Client: The target is a bacterial DUF6036 domain-containing protein, with this sequence: MVDAADVPRILSDAARLLGAGELFVFGSAALAMRLPVGPRTRDVDVWCLPAERGDLITALMGEVSWYQDKHDAYVEVWGPETFAAPEDWQNRAWRLTNEDTPAVTLVVPHPHDVLVSKLERWEPQDREHAKAILASAPLTVARLDALLSQAPYRTGRIVDAARVRRFEVHAAELRAALA

The starting design is a 75-residue minibinder: MTLEEAVAHFRKLLRVSRGVSPEWGLHYAVVVLSDLVEAEDWEAYDAILRVAQEFGYDADEILALVEKRERRRHQ

Predicted complex (target, then binder):
Amino acid sequence: MVDAADVPRILSDAARLLGAGELFVFGSAALAMRLPVGPRTRDVDVWCLPAERGDLITALMGEVSWYQDKHDAYVEVWGPETFAAPEDWQNRAWRLTNEDTPAVTLVVPHPHDVLVSKLERWEPQDREHAKAILASAPLTVARLDALLSQAPYRTGRIVDAARVRRFEVHAAELRAALA
Amino acid sequence: MTLEEAVAHFRKLLRVSRGVSPEWGLHYAVVVLSDLVEAEDWEAYDAILRVAQEFGYDADEILALVEKRERRRHQ
């Protein structure tokens, strides 16, 4: 596992392999970028455009790579559908550029959008992340409702009944805790 | 994918990874060659090893790292 302070360097390395385009970050790595005291993490979850460059990132920085051996962390490349955030999440995201990779934009979601993306699973670690998010970026019930209205479970992009039910149960729990 | 396409693809991505540093290029070659060992595709293996050598990488170093990676894979 690595400290949150190491995450920017890992993303910089992935950006150098990407060369040009967009590198999207999610999960605990996004929180490591966004929160004052970010979580430690084992894996840095991303996707990229162009998508085919993800194979190079996986080969050099993925699980069971020489990079993992050296740095005790790895990059996991996903499809964009894995990040189950509100549909308009990019309107709130940071878009960052590093001097070393001026042709690569790092896209880091707002903590509230990361929070929504964790609601389906909602395991103890997700709940701890939620507490850290809310301590740093308080959320009203009205704002939560607005975010939830755009979640893929409610817009129809995710229709699997078991997944929708887990999301709805956990969203209701969070809403009650905020009220 | 044809042999010619695989070689061209490898050359392109070796150039990218070596552009980060020689060490990144070395390990990219090791990953690709290790996968070709698993596939038992010795024609592609030989062709790709030759491309790595054109970029200045030492075949003995590559082979040692491929052997190390294969041992881990089969533990």
């Amino acid at each position: 596992m690595v400290d949150a302070a190491d995450v920017p360097r890992i993303l910089s390395d992935a950006a150098r392999l990407l060369g040009a385009g967009e590198l999207f970050v999610f999960g605990s790595a996004a929180l490591a970028m966004r929160l004052p005291v970010g979580p430690r993490t084992r894996d840095v979850d991303v996707w990229c455009l162009p998508a085919e460059r993800g194979d190079l990132i996986t080969a050099l920085m993925g699980e069971v790579s020489w990079y993992q051996d050296k740095h005790d962390a790895y990059v996991e490349v996903w499809g964009p559908e894995t990040f189950a955030a509100p549909e308009d999440w990019q309107n709130r995201a940071w878009r960052l550029t590093n001097e070393d990779t001026p042709a690569v934009t790092l896209v880091v979601p707002h903590p509230h959008d990361v929070l929504v993306s964790k609601l389906e699973r909602w395991e103890p670690q997700d709940r701890e992340h939620a507490k850290a998010i809310l301590a740093s970026a308080p959320l009203t019930v009205a704002r939560l409702d607005a975010l939830l209205s755009q979640a893929p479970y409610r817009t129809g992009r995710i229709v699997d009944a078991a997944r929708v039910r887990r999301f709805e149960v956990h969203a209701a729990e969070l809403r009650a805790a905020l009220a | 994918m044809t042999l010619e396409e695989a070689v061209a693809h490898f050359r392109k991505l070796l150039r990218v990874s070596r552009g980060v540093s020689p060490e990144w290029g070395l390990h990219y070659a090791v990953v690709v060659l290790s996968d070709l060992v698993e596939a038992e595709d010795w024609e592609a293996y030989d062709a790709i090893l030759r491309v790595a050598q054109e970029f200045g990488y030492d075949a003995d170093e590559i082979l040692a790292l491929v052997e190390k990676r294969e041992r881990r894979r089969h533990q």

What is the site like?

Consultant: It is mostly helical. Target residues L17, L56, A59, L60, M61, W66 and Y67, with V64 on a loop, offer hydrophobic surface, while D13, R16, R53, D69 and K70 carry charge. All structures and binding effects here are computed predictions, not laboratory measurements.

Client: The first mutant changes the binder's S to T at position 17 and E to Y at position 23. Is binding stronger or weaker?

Consultant: Much weaker, by prediction. In the starting design, our baseline, binder S17 grazes target L60, while E23 rests against target W66 and forms a salt bridge with K70. The mutant has no reliable bound arrangement, and neither substitution can be blamed alone.

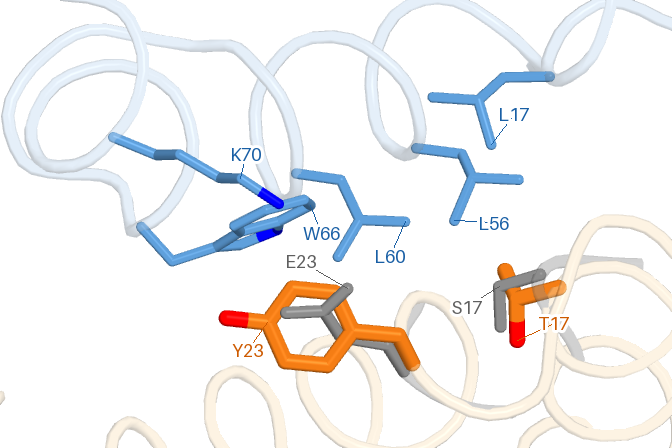
S to T at position 17 and E to Y at position 23, with old side chains gray, new ones orange, and target L17, L56, L60, W66 and K70 blue. The close-ups each come from a single predicted structure, whose polar contacts are dashed; the description keeps to bonds found in a majority of the models.

Client: Does K to E at position 12 make a poorer binder?

Consultant: No, a better one is predicted, and it becomes the baseline. Neither residue at this helix 1 position holds a steady target contact, so contacts don't explain the gain. Negative charge may suit the target's basic residues at a distance.

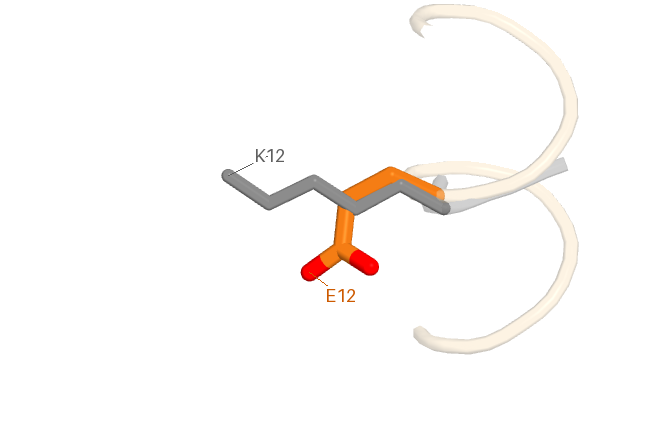
K to E at position 12, with no target residue close enough to draw.

Client: What's the binding outcome of E to I at position 23?

Consultant: A predicted reduction. Isoleucine, on helix 2, still lies against target W66 but cannot form the salt bridge to K70. That suggests hydrophobic contact is only part of glutamate's job.

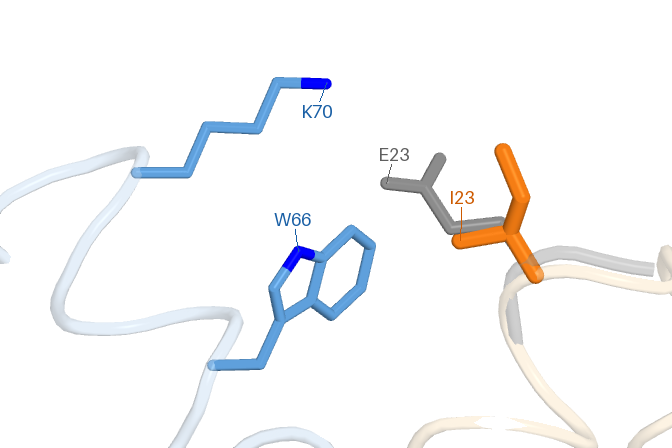
E to I at position 23, beside target W66 and K70.

Client: Does W to I at position 24 leave affinity intact?

Consultant: No, computed affinity drops sharply. Binder W24 reaches from helix 2 to target D13, L17, L60, M61, W66 and Y67. With isoleucine, the binder cannot be placed with confidence, probably because a small branched side chain cannot cover the same surface as the broad indole ring.

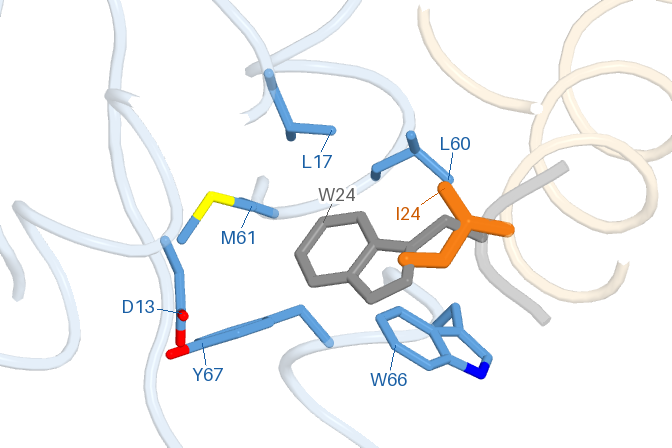
W to I at position 24, among target D13, L17, L60, M61, W66 and Y67.

Client: What's the effect of E to A at position 12?

Consultant: Negative, as modelled, so E12 stays. Neither side chain steadily touches the target. Since glutamate beats both lysine and alanine, I infer that the negative charge itself helps.

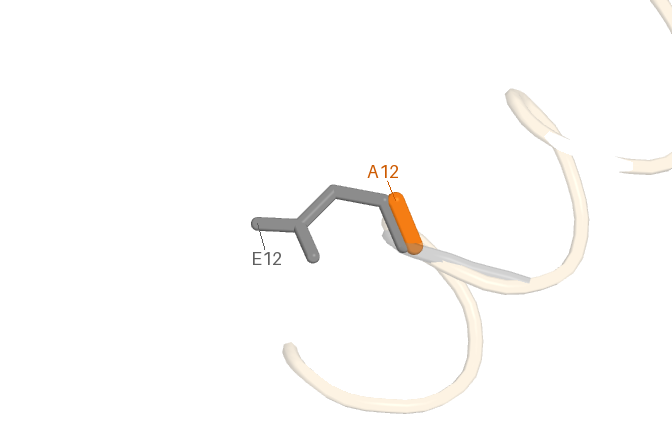
E to A at position 12, with no target residue within drawing range.

Client: Should I expect H to E at position 9 to boost binding?

Consultant: Yes, a large boost is expected, and E9 joins E12 in the baseline. This helix 1 position has no lasting target contact before or after. Long-range electrostatics or a steadier helix could be responsible, but the contacts give no answer.

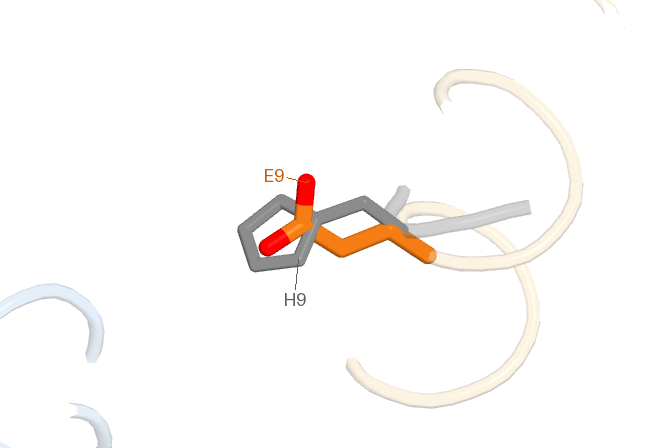
H to E at position 9, with no target residue near enough to show.

Client: Take R to Q at position 18 with S to G at position 21. Stronger or weaker?

Consultant: Stronger in the prediction, and both carry forward. Position 18 is in helix 1 and position 21 in a loop, and neither engages the target steadily in either form. Shedding positive charge may help, or glycine may ease the turn, but their contributions cannot be separated.

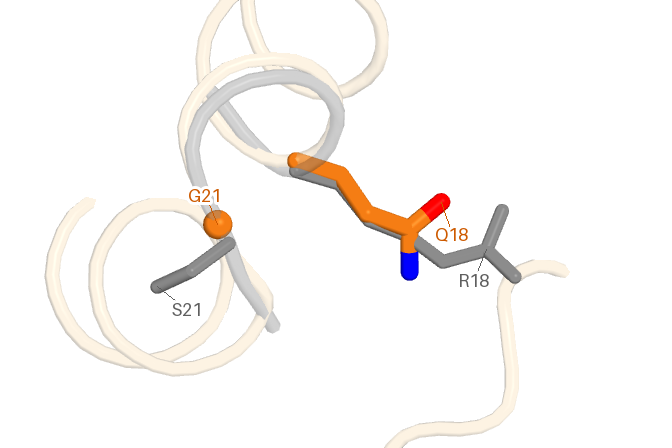
R to Q at position 18 and S to G at position 21, with no target residue close enough to draw.

Client: Is the mutant with S to I at position 17 a poorer binder than that baseline?

Consultant: Yes, it is predicted to be far poorer. Serine only brushes target L56 and L60. Isoleucine presses against L56, while binder V16 loses its own contact with that residue. The added bulk seems to disturb how helix 1 sits.

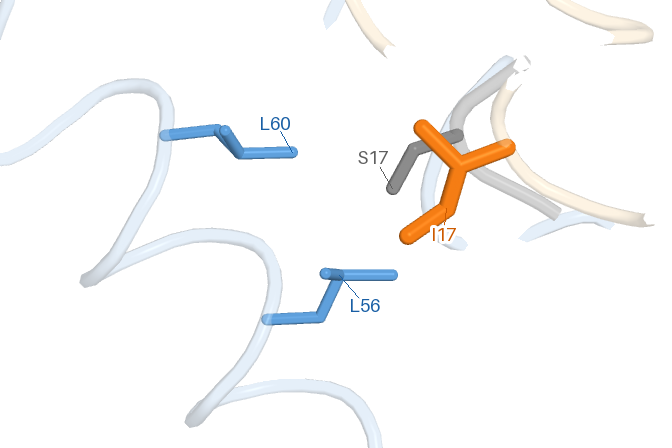
S to I at position 17, beside target L56 and L60.

Client: What comes of E to W at position 23?

Consultant: A large reduction in modelled binding. Glutamate's contacts with target W66 and K70 give way to a complex too uncertain to describe. Tryptophan cannot make the salt bridge, and its size may explain why it costs more than isoleucine.

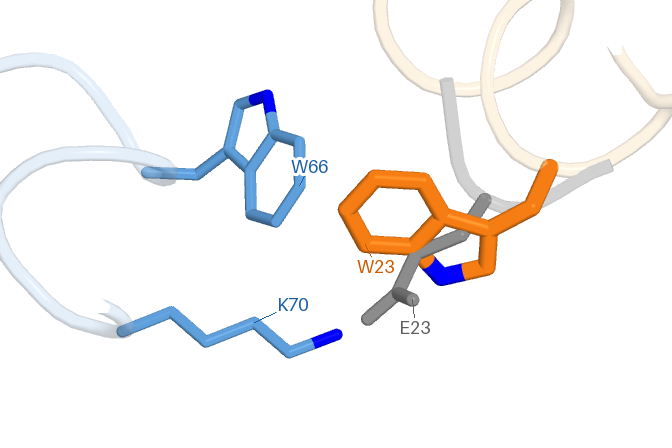
E to W at position 23, beside target W66 and K70.

Client: Does affinity survive L to V at position 13?

Consultant: No, predicted affinity falls steeply. Valine touches target L56 as leucine does, but binder V16 no longer meets that residue. Perhaps helix 1 shifts to let the shorter side chain reach.

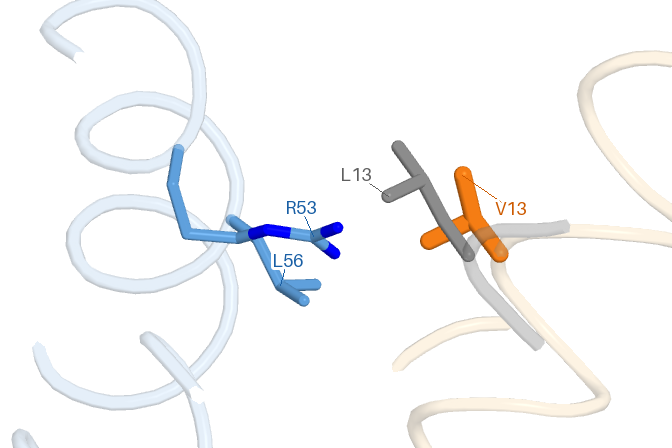
L to V at position 13, beside target R53 and L56.

Client: What's the effect of V to E at position 20 with Y to R at position 28?

Consultant: Strongly negative, as computed. In the baseline, binder V20 leans on target R16 and hydrogen bonds to it through the backbone, while binder Y28 covers target L56, A59 and L60. The mutant finds no dependable placement. Burying charge is a plausible cost, though either substitution could be responsible.

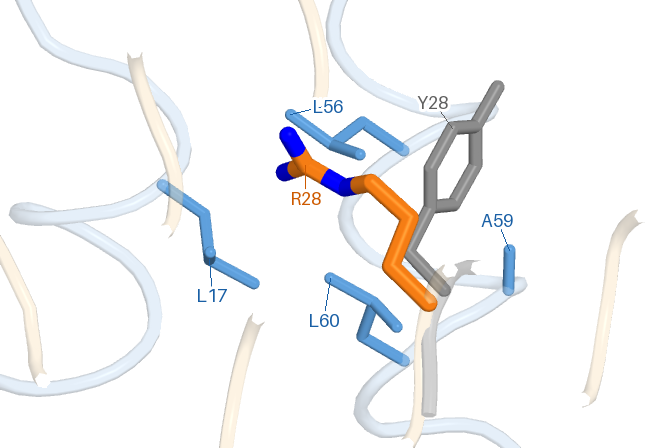
Y to R at position 28, with target L17, L56, A59 and L60.

Client: Should I expect a boost from E to K at position 23?

Consultant: No, expect a decline. Lysine keeps the contact with target W66 but loses the salt bridge to K70, just as isoleucine does. This again points to the value of an acid here.

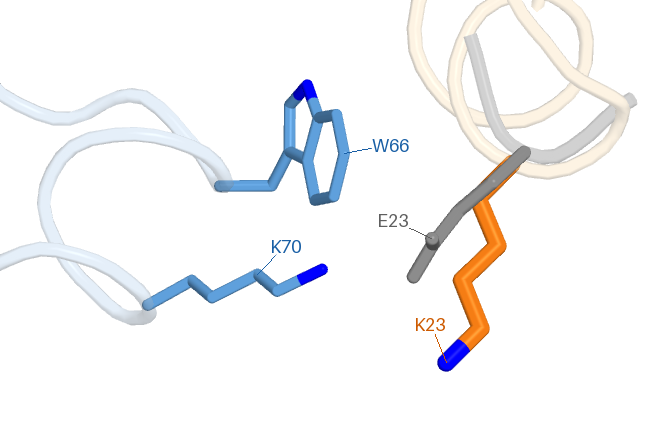
E to K at position 23, beside target W66 and K70.

Client: Is binding stronger or weaker with E to W at position 23 plus R to H at position 72?

Consultant: Far weaker, by prediction. Baseline E23 meets target W66 and K70, and R72, on helix 4, touches target V64 and forms a salt bridge with D69. No trustworthy complex emerges for the mutant. W23 alone does similar damage, so the effect of H72 is unknown.

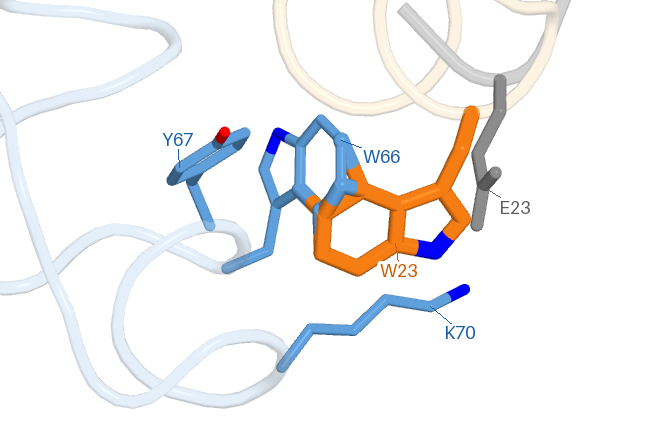
E to W at position 23, with target W66, Y67 and K70.

Client: Do S to A at position 17 and V to Y at position 20 together make a poorer binder?

Consultant: Yes, much poorer as modelled. Alanine keeps serine's faint touch on target L60 but not L56. Where valine meets only target R16, tyrosine lies against R16 and L17 and hydrogen bonds to the R16 backbone. However, binder W24 loses target M61, so the pair may unseat the tryptophan.

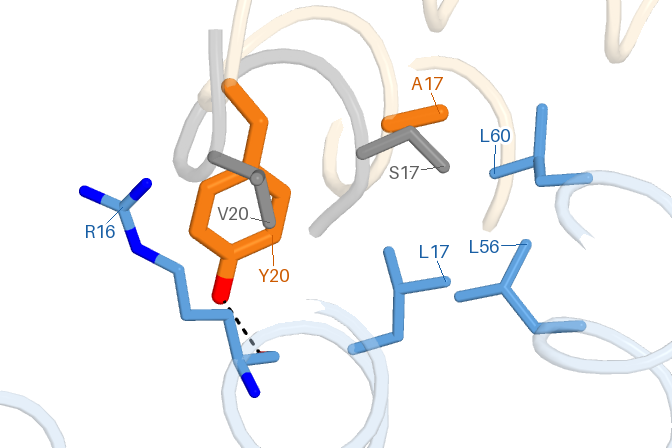
S to A at position 17 and V to Y at position 20, with target R16, L17, L56 and L60.

Client: What's the outcome of V to P at position 20?

Consultant: A large predicted reduction in binding. Proline keeps contact with target R16 and adds L17, but the backbone hydrogen bond disappears. Its ring restricts the backbone and leaves no amide hydrogen, which may distort the end of helix 1.

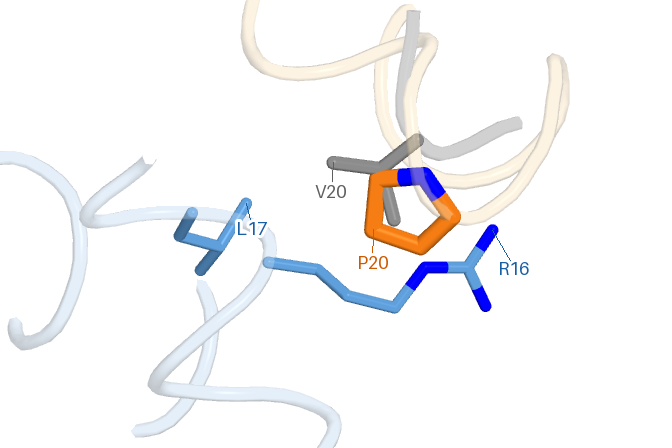
V to P at position 20, beside target R16 and L17.

Client: Which design is best overall?

Consultant: The one combining H to E at position 9, K to E at position 12, R to Q at position 18 and S to G at position 21. It has a confidently modelled interface and far better predicted binding than the start.

Its sequence is: MTLEEAVAEFRELLRVSQGVGPEWGLHYAVVVLSDLVEAEDWEAYDAILRVAQEFGYDADEILALVEKRERRRHQ

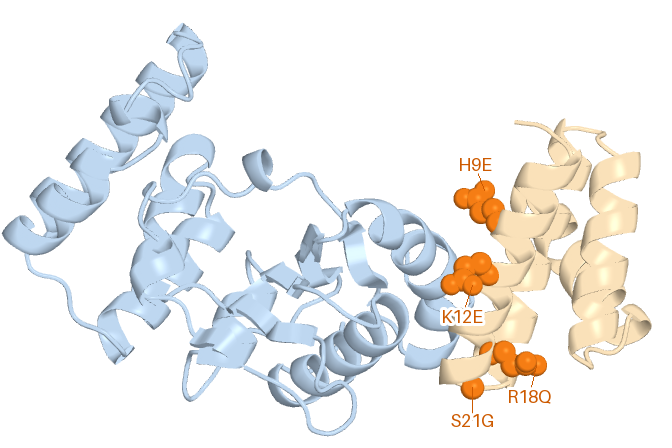
The final complex, with the target pale blue, the binder pale orange and side chains that differ from the start as orange spheres.

Client: So what does this target want from a binder?

Consultant: The predictions favor a hydrophobic center built around a large aromatic, binder W24. Around it, binder L13 and V16 meet target L56, Y28 covers target L56, A59 and L60, and V20 holds target R16. Binder H27 and V31 touch target W66 and A59 respectively, though neither is varied. Salt bridges join binder E23 to target K70 and binder R72 to target D69, with direct evidence of value only for the first.

Outside the direct contacts, they favor glutamates at binder positions 9 and 12, and Q18 together with G21. Every gain makes the binder more negative, though charge as the cause is an inference.

They disfavor shrinking binder L13 or W24, replacing the acid at 23, especially with a bulky ring, and placing isoleucine at 17 or proline at 20. Charging positions 20 and 28 together also fares badly.